# Minibinder design against the archaeal protein Alba

A tryptophan on one of its helices is the most distinctive residue of this site on Alba, an archaeal DNA/RNA-binding protein. The binder is a helical protein of 87 residues. All structures and binding outcomes here are computed, and none is measured.

Target sequence: MDSQLDTIRVGKKEVWAYVTACITSFNSGCKELTIRARGSAISKAVDVVNSLERSFLRKVEVKEIKISSDELDDGNKKVWKSAIEIKIAVS

Starting binder: DEEKDAIQFFNIIREKAAEGNVTAVKQYLLIAAGGNMKFTPKVKEAFREVLKEAQKNLEKEEVKEILREVREKGSEEMREIVEEFLQ

The two are predicted to dock like this:
Amino acid sequence: MDSQLDTIRVGKKEVWAYVTACITSFNSGCKELTIRARGSAISKAVDVVNSLERSFLRKVEVKEIKISSDELDDGNKKVWKSAIEIKIAVS
Amino acid sequence: DEEKDAIQFFNIIREKAAEGNVTAVKQYLLIAAGGNMKFTPKVKEAFREVLKEAQKNLEKEEVKEILREVREKGSEEMREIVEEFLQ
Repeated sequence: MDSQLDTIRVGKKEVWAYVTACITSFNSGCKELTIRARGSAISKAVDVVNSLERSFLRKVEVKEIKISSDELDDGNKKVWKSAIEIKIAVS
Repeated sequence: DEEKDAIQFFNIIREKAAEGNVTAVKQYLLIAAGGNMKFTPKVKEAFREVLKEAQKNLEKEEVKEILREVREKGSEEMREIVEEFLQ
């Protein structure tokens, strides 16, 4: 089984590409997806979810939102990256 | 591969147009208009197929409204293609 259909990591692609991935997964029978993003990609992840809800892709529901702060080591200093995980489902 | 992603996105919109779902067609076309998308010949053809399907399956005035919004907000490539359909 291809578990990539359950988790979508938002990166540098455009919003429409991630919307496509979500819709494809739901159309193939997937009921729930997890959307992950860090740093500047967080706004894009929210845009993806909002786009799905606005399209009336029927009963798209946000089930859970987790936020965190990841610590990254950039040479001799600590760098913190915001992170989000959004779980969505269709009924 | 960005080209395949764009073609698949437009194919999803085409399916919504075939279903008569004006809301989905409008919303997704505006998402494409608001983003950067490389319009290769294959991507352009996929977009044209969406517009043909919309004209076939959606109300004429709803299609015109969608085309006008895409023309206003879309890229030059999108605008050129939309003008073909606003004749």

In the starting model, the binder's Asp5, Ala6, Phe9, Ile31 and Met37 surround that tryptophan, the target's Trp16. The binder's first helix also meets the target's Lys13, Thr20, Ile23 and Thr24, while its second reaches Val15, Val19, Ile23 and Ser55. Each candidate mutates the running best binder and is compared with it.

Candidate 1. According to the structural model, Lys16Tyr, Gln27Glu, Tyr28Leu and Ile81Val together increase binding. On the second helix, Glu27 forms a salt bridge with the target's Arg54, where glutamine only lay against Ser55. Leu28 still touches the target's Ser55 but gives up tyrosine's hydrogen bond to it and its packing on Val19 and Ile23. Tyr16 only grazes the target, and Val81 has no steady contact. The new charge pair is a plausible cause, though no mutation is isolated. All four are carried forward.

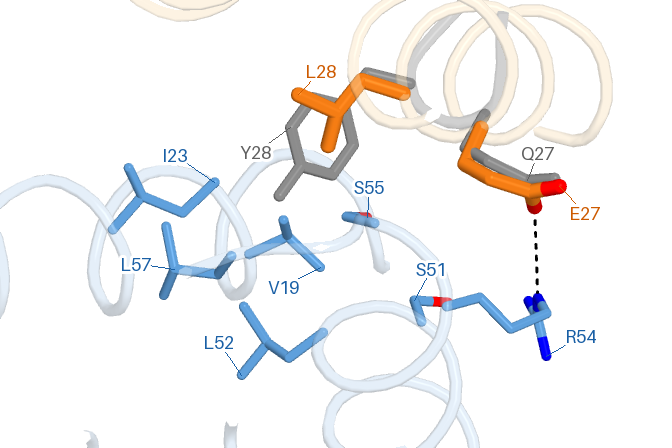
Tyr28Leu and Gln27Glu near the target's Val19, Ile23, Arg54 and Ser55, with old side chains gray, new ones orange and target residues blue. In every panel, a dashed line is a polar contact in that particular model; the text goes by what most predictions agree on, which may be fewer bonds.

Candidate 2. Carrying Asn36Gly, the modelled complex appears about as stable as the running best. This loop asparagine makes backbone hydrogen bonds to the target's Glu14 and Trp16, whereas glycine just brushes them. The binder's Glu2 settles against the tryptophan, which may compensate, or the bonds may contribute little. Asn36 stays.

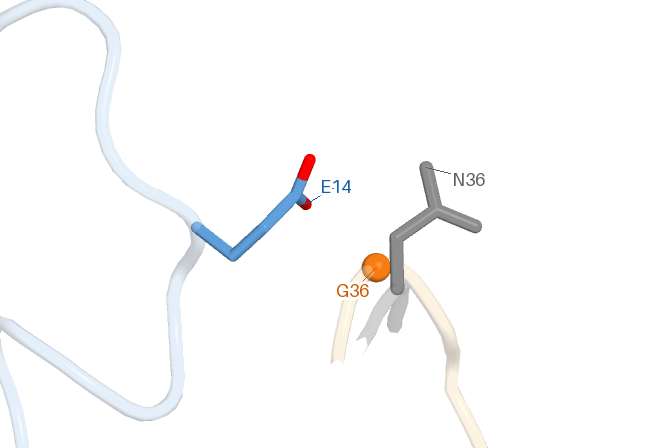
Asn36Gly beside the target's Glu14.

Candidate 3. Owing to Phe9Lys and Asn21Asp, the predicted complex weakens sharply. The binder is no longer placed reliably, so its new contacts are unknown. Phe9, on the first helix, lies against the target's Trp16, while the loop residue Asn21 has no steady contact. Trading an aromatic ring for a charge is the likelier cause, but the pair is not separated. Both are dropped.

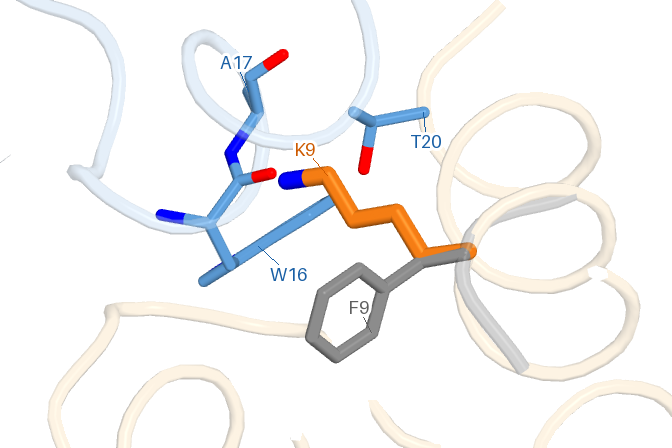
Phe9Lys, laid onto the earlier design's pose, with the target's Trp16, Ala17 and Thr20.

Candidate 4. In the model, Glu27Ala and Met37Phe greatly decrease binding. Alanine touches the target's Ser55 but cannot pair with Arg54. Phe37 packs on the target's Trp16 as methionine does, yet the neighbouring loop residue Asn36 loses its hold on the target's Glu14. Both the missing salt bridge and a disturbed loop could contribute, and neither mutation is kept.

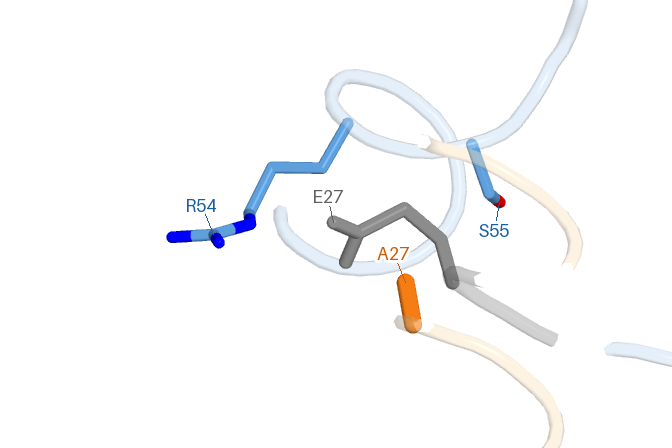
Glu27Ala with the target's Arg54 and Ser55.

Candidate 5. With Glu19Gln, the modelled complex appears more stable than the running best. Neither side chain at this first-helix position contacts the target steadily, although the binder's Phe9 now also reaches the target's Thr20. Removing a negative charge may help the helix settle, but local contacts do not explain the gain. Gln19 is carried forward.

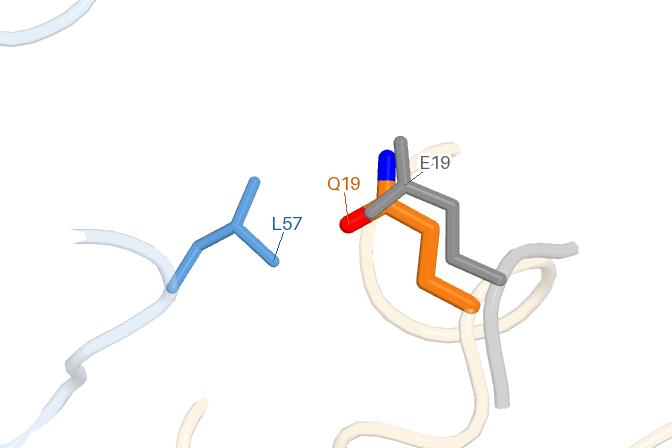
Glu19Gln with the target's Leu57.

Candidate 6. Owing to Phe9Tyr, the predicted complex weakens. The ring stays on the target's Trp16 but exchanges contact with Thr20 for Val19. The only chemical difference is a hydroxyl, and it finds no hydrogen-bond partner on the target, which suggests that this spot suits a wholly nonpolar ring. Phe9 stays.

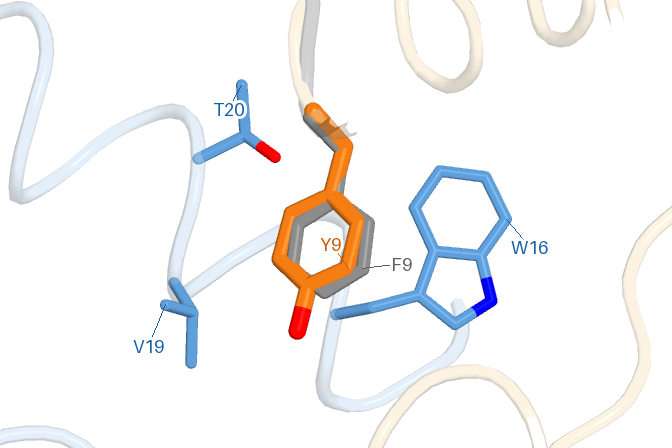
Phe9Tyr among the target's Trp16, Val19 and Thr20.

Candidate 7. According to the model, Ala6Pro, Phe9His, Tyr16Gln and Leu28Ile together decrease binding severely. No trustworthy pose emerges. In the running best, Ala6 and Phe9 rest on the target's Trp16, Tyr16 on its Leu57 and Leu28 on its Ser55. Proline can disrupt a helix, and histidine is smaller and more polar than phenylalanine, so the surface facing the tryptophan may suffer twice. The blame cannot be divided, and the set is discarded.

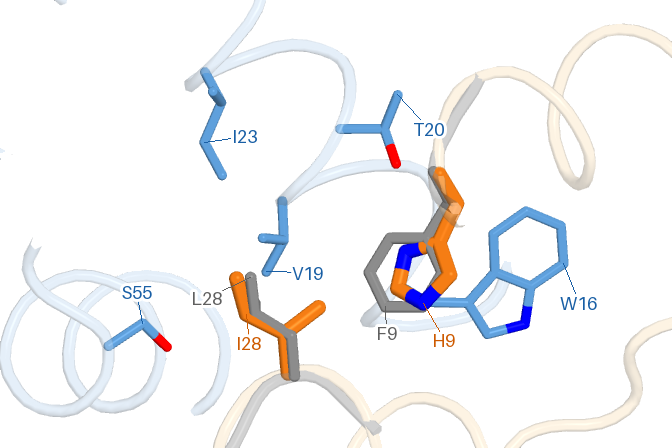
Phe9His and Leu28Ile, laid onto the earlier design's pose, with the target's Trp16, Val19, Thr20, Ile23 and Ser55.

Candidate 8. Carrying Phe9Tyr and Met37Phe, the modelled complex appears far less stable than the running best. Both rings touch the target's Trp16, but position 9 no longer reaches Thr20. The binder's Ile31 also leaves the target's Ser51, and Asn36 loses its hydrogen bonds to the target's Glu14. Since Phe9Tyr alone costs less, Met37Phe seems to add harm, perhaps because a rigid ring fits poorly where a flexible chain lay. Neither is kept.

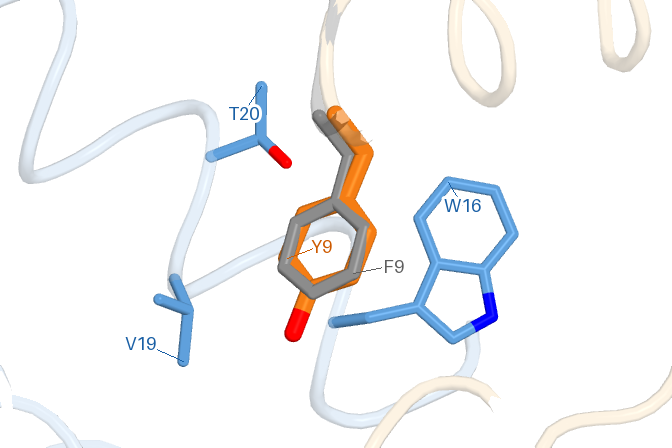
Phe9Tyr with the target's Trp16, Val19 and Thr20.

Candidate 9. Owing to Met37Leu, the computed complex weakens. Leucine still packs on the target's Trp16, but the binder's Phe9, Ile31 and Asn36 lose their respective contact with the target's Thr20, contact with Ser51 and backbone hydrogen bond to Glu14. Hydrophobicity alone is apparently not enough here. Methionine's slim, unbranched chain may let its neighbours seat better than leucine or phenylalanine does, and it stays.

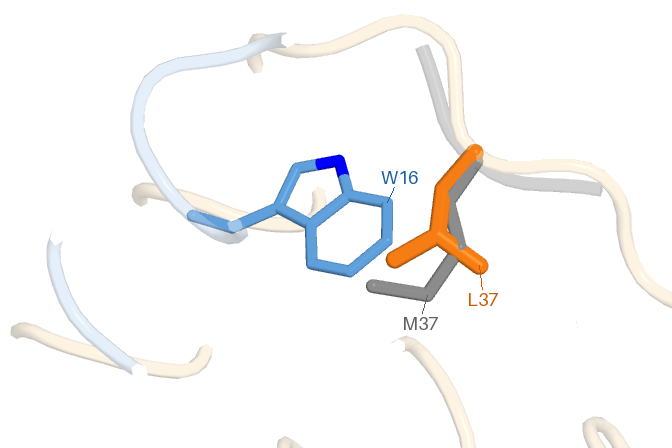
Met37Leu against the target's Trp16.

Candidate 10. The structural model indicates that Ala24Ser and Ile31Leu increase binding. Both sit on the second helix. Alanine scarcely reaches the target's Ser55, whereas Ser24 hydrogen-bonds to its backbone. Leu31 keeps isoleucine's contacts with the target's Trp16 and Ser51 and adds Val15 and Val19, probably because it branches farther from the backbone. The binder's Asn21 also comes to rest on the target's Leu57. Either mutation could supply the gain, and both are carried forward.

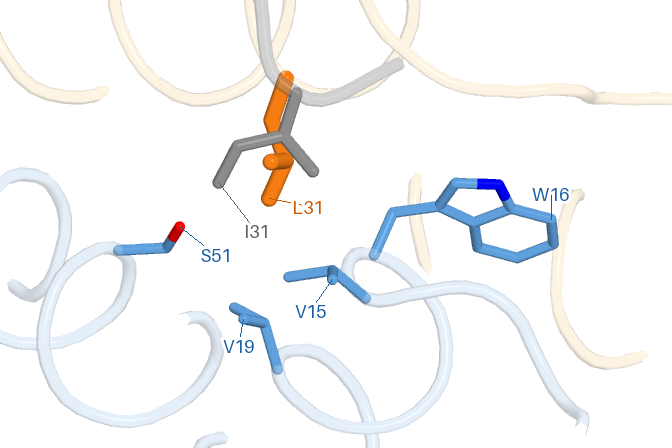
Ile31Leu among the target's Val15, Trp16, Val19 and Ser51.

Candidate 11. With Glu27Met and Leu31Val, the predicted complex appears much less stable than the running best. The model cannot settle on a binding position. Methionine has no charge to pair with the target's Arg54, and valine is probably too short to span the patch of Val15, Trp16, Val19 and Ser51 that leucine covers. Their separate costs are unknown, and both are dropped.

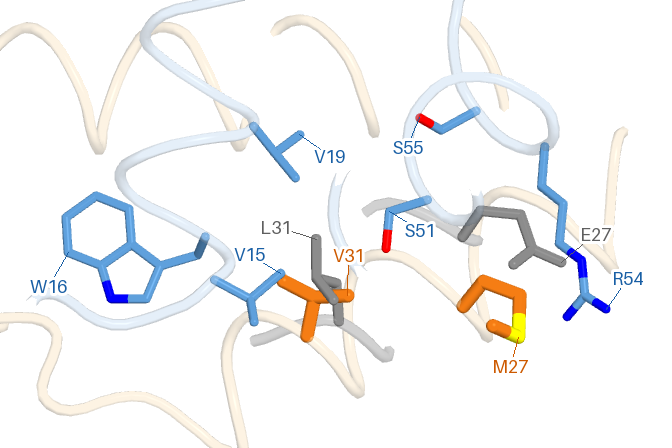
Leu31Val and Glu27Met with the target's Val15, Trp16, Val19, Ser51, Arg54 and Ser55.

Candidate 12. After Thr23Gln, the modelled complex holds about as well as before. Threonine, on the second helix, has no steady contact, and the longer glutamine only skims the target's Arg54. The position seems too peripheral for this exchange to matter, so Thr23 stays in the binder.

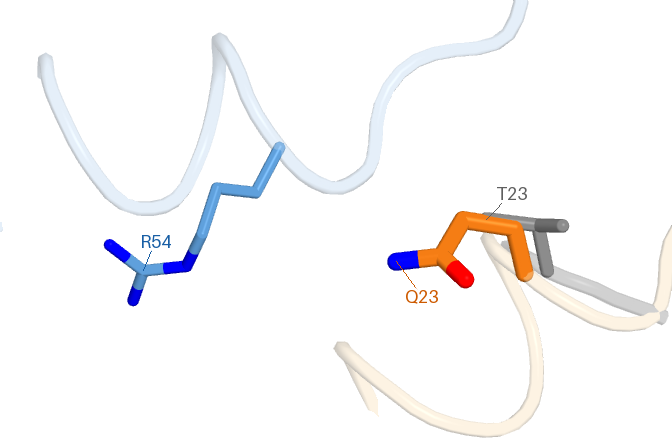
Thr23Gln near the target's Arg54.

Candidate 13. According to the model, Asp1Gly, Phe9Met, Gln19Phe and Glu27Pro greatly decrease binding. Met9 preserves contact with the target's Trp16 and Thr20, while Gly1 and Phe19 have no steady partner. Pro27 touches the target's Ser55 but abandons the Arg54 salt bridge and may distort the second helix. Nearby contacts rearrange, with the binder's Leu28 gaining the target's Ile23 and Leu31 losing its Val15. Proline is a reasonable suspect, though not an isolated one, and nothing is kept.

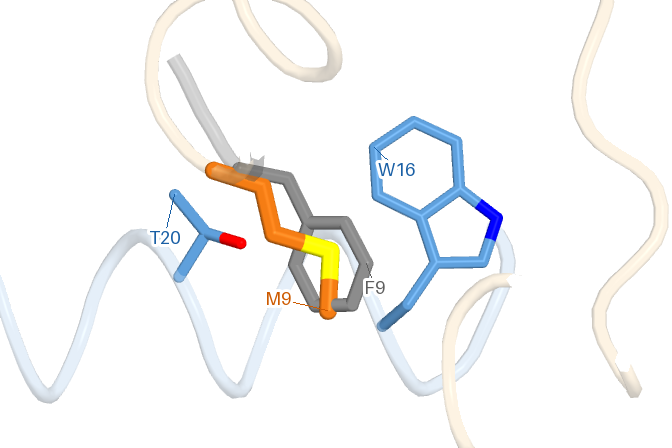
Phe9Met with the target's Trp16 and Thr20.

Candidate 14. Carrying Ser24Lys, Glu27Asp, Leu28Tyr and Gly35Arg, the modelled complex appears far less stable than the running best. Lys24 lies on the target's Phe56 instead of bonding to the Ser55 backbone. Asp27 keeps the negative charge but seems too short to bridge to the target's Arg54. Tyr28 spreads onto the target's Val19 and Ile23, and Arg35, in the loop, onto Glu14, Val15 and Trp16. This added packing fails to rescue the design, perhaps because the bulk displaces other residues, such as the binder's Phe9 from the target's Thr20. All four are dropped.

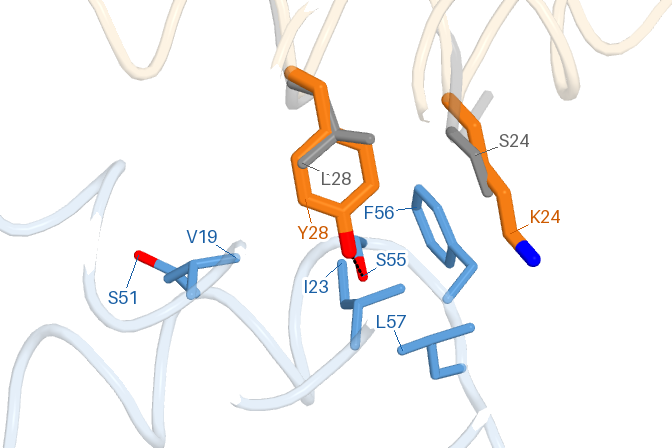
Leu28Tyr and Ser24Lys with the target's Val19, Ile23, Ser55 and Phe56.

Candidate 15. With Glu2Asp and Gln8Glu, the predicted complex remains about as strong as before. On the first helix, either acid at position 2 merely grazes the target's Trp16. Glu8 packs on the target's Thr20 as glutamine does but loses the hydrogen bond to Thr24, which suggests that this bond contributes little. The running best is unchanged.

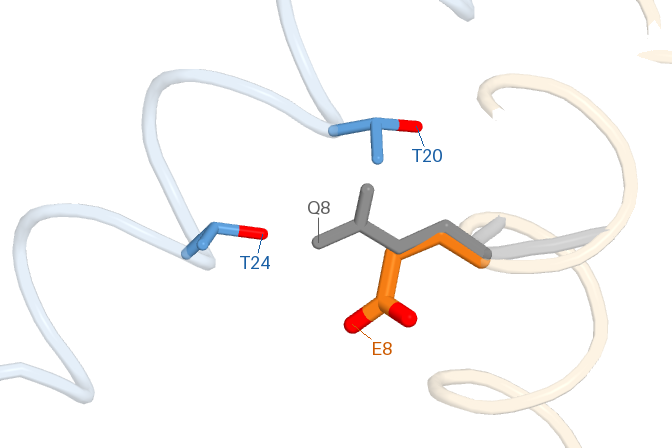
Gln8Glu beside the target's Thr20 and Thr24.

Candidate 16. In the structural model, Leu28Ser decreases binding. Leucine packs against the target's Ser55, while serine hardly reaches it and forms no hydrogen bond in return. The position seems to need enough bulk to fill the gap between the helices, and serine is also a poorer helix former. Leu28 stays.

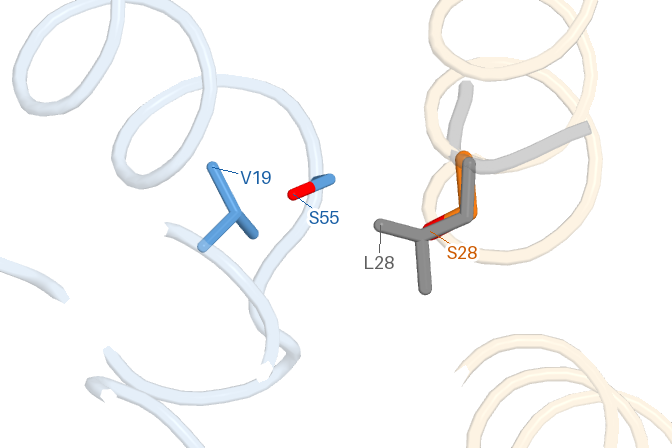
Leu28Ser with the target's Val19 and Ser55.

Candidate 17. Carrying Ile12Lys and Asn21Asp, the modelled complex appears much less stable than the running best. Ile12, on the first helix, covers the target's Thr20 and Ile23, but lysine moves off to Thr24. Asp21 loses asparagine's contact with the target's Leu57, and the binder's Gln8 and Phe9 lose the target's Thr24 and Thr20, respectively. Each mutation puts a charge beside nonpolar surface, so either could be costly. Neither is kept.

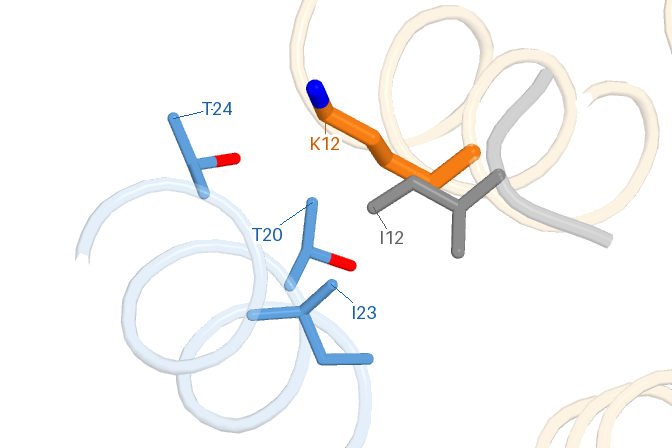
Ile12Lys with the target's Thr20, Ile23 and Thr24.

Candidate 18. With Gln19Met and Leu31Glu, the computed complex holds about as well as before. Met19 packs on the target's Leu57, which glutamine only brushes. Glu31 loses the target's Val19 but still lies on Val15 and Trp16, and its carboxylate hydrogen-bonds to Ser51 and pairs with Arg54. The binder's Gln8 loses its bond to the target's Thr24. Polar partners may pay for the charge at position 31, or Met19 may mask a loss. The running best stands.

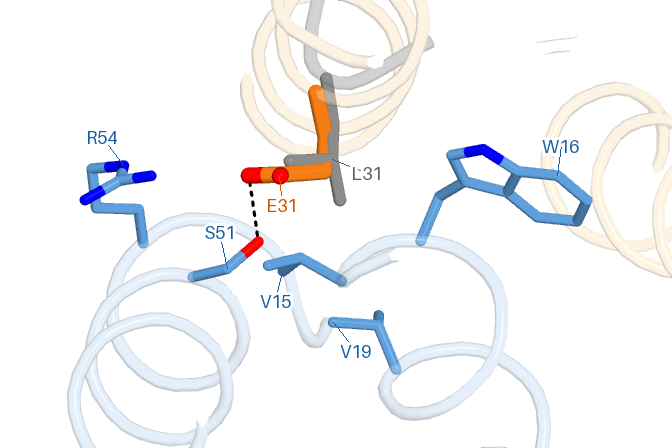
Leu31Glu among the target's Val15, Trp16, Val19, Ser51 and Arg54.

The best design overall is candidate 10, which carries Lys16Tyr, Glu19Gln, Ala24Ser, Gln27Glu, Tyr28Leu, Ile31Leu and Ile81Val. It is predicted to bind far better than the starting design, with a confidently modelled interface.

Final binder: DEEKDAIQFFNIIREYAAQGNVTSVKELLLLAAGGNMKFTPKVKEAFREVLKEAQKNLEKEEVKEILREVREKGSEEMREVVEEFLQ

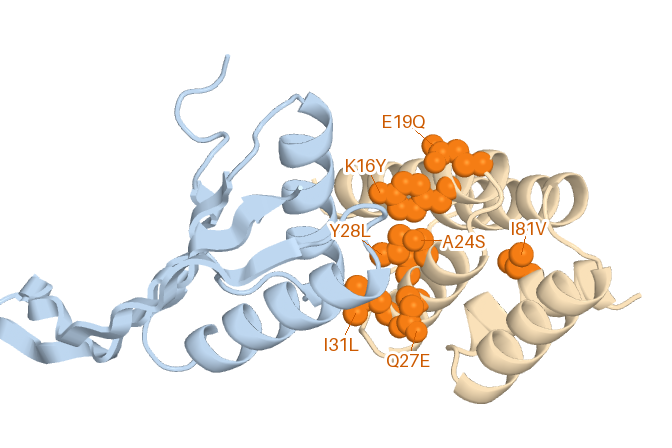
The whole final complex, with the target pale blue, the binder pale orange and side chains that differ from the start as orange spheres.

The predictions favor a binder that surrounds the target's Trp16 with well-fitted nonpolar side chains. The clearest preferences are phenylalanine at binder position 9 and methionine at 37, where even tyrosine and leucine, respectively, lower predicted binding. The best model completes this surface with Ala6 against the tryptophan, Ile12 on the target's Thr20 and Ile23, and Leu31 across its Val15, Trp16, Val19 and Ser51. Position 31 seems to need reach, and glutamate, with polar partners available, is tolerated there alongside Met19.

Around the target's Arg54 and Ser55, the predictions favor glutamate at binder position 27 for the salt bridge, leucine over serine at 28, and a small hydrogen-bonding residue at 24. Every candidate that replaces Glu27 fares much worse, although each also carries other mutations, and Ser24 is never tested alone. Neutral glutamine is preferred to glutamate at 19, while binder positions 2, 8, 23 and 36 accept the substitutions tried.

On these predictions, it is best to avoid branched or aromatic residues at 37 and a hydroxyl on the ring at 9. The evidence from combined mutations also argues against lysine at 9 or 12, aspartate at 21, shorter side chains at 27 or 31, and proline in the contacting helices.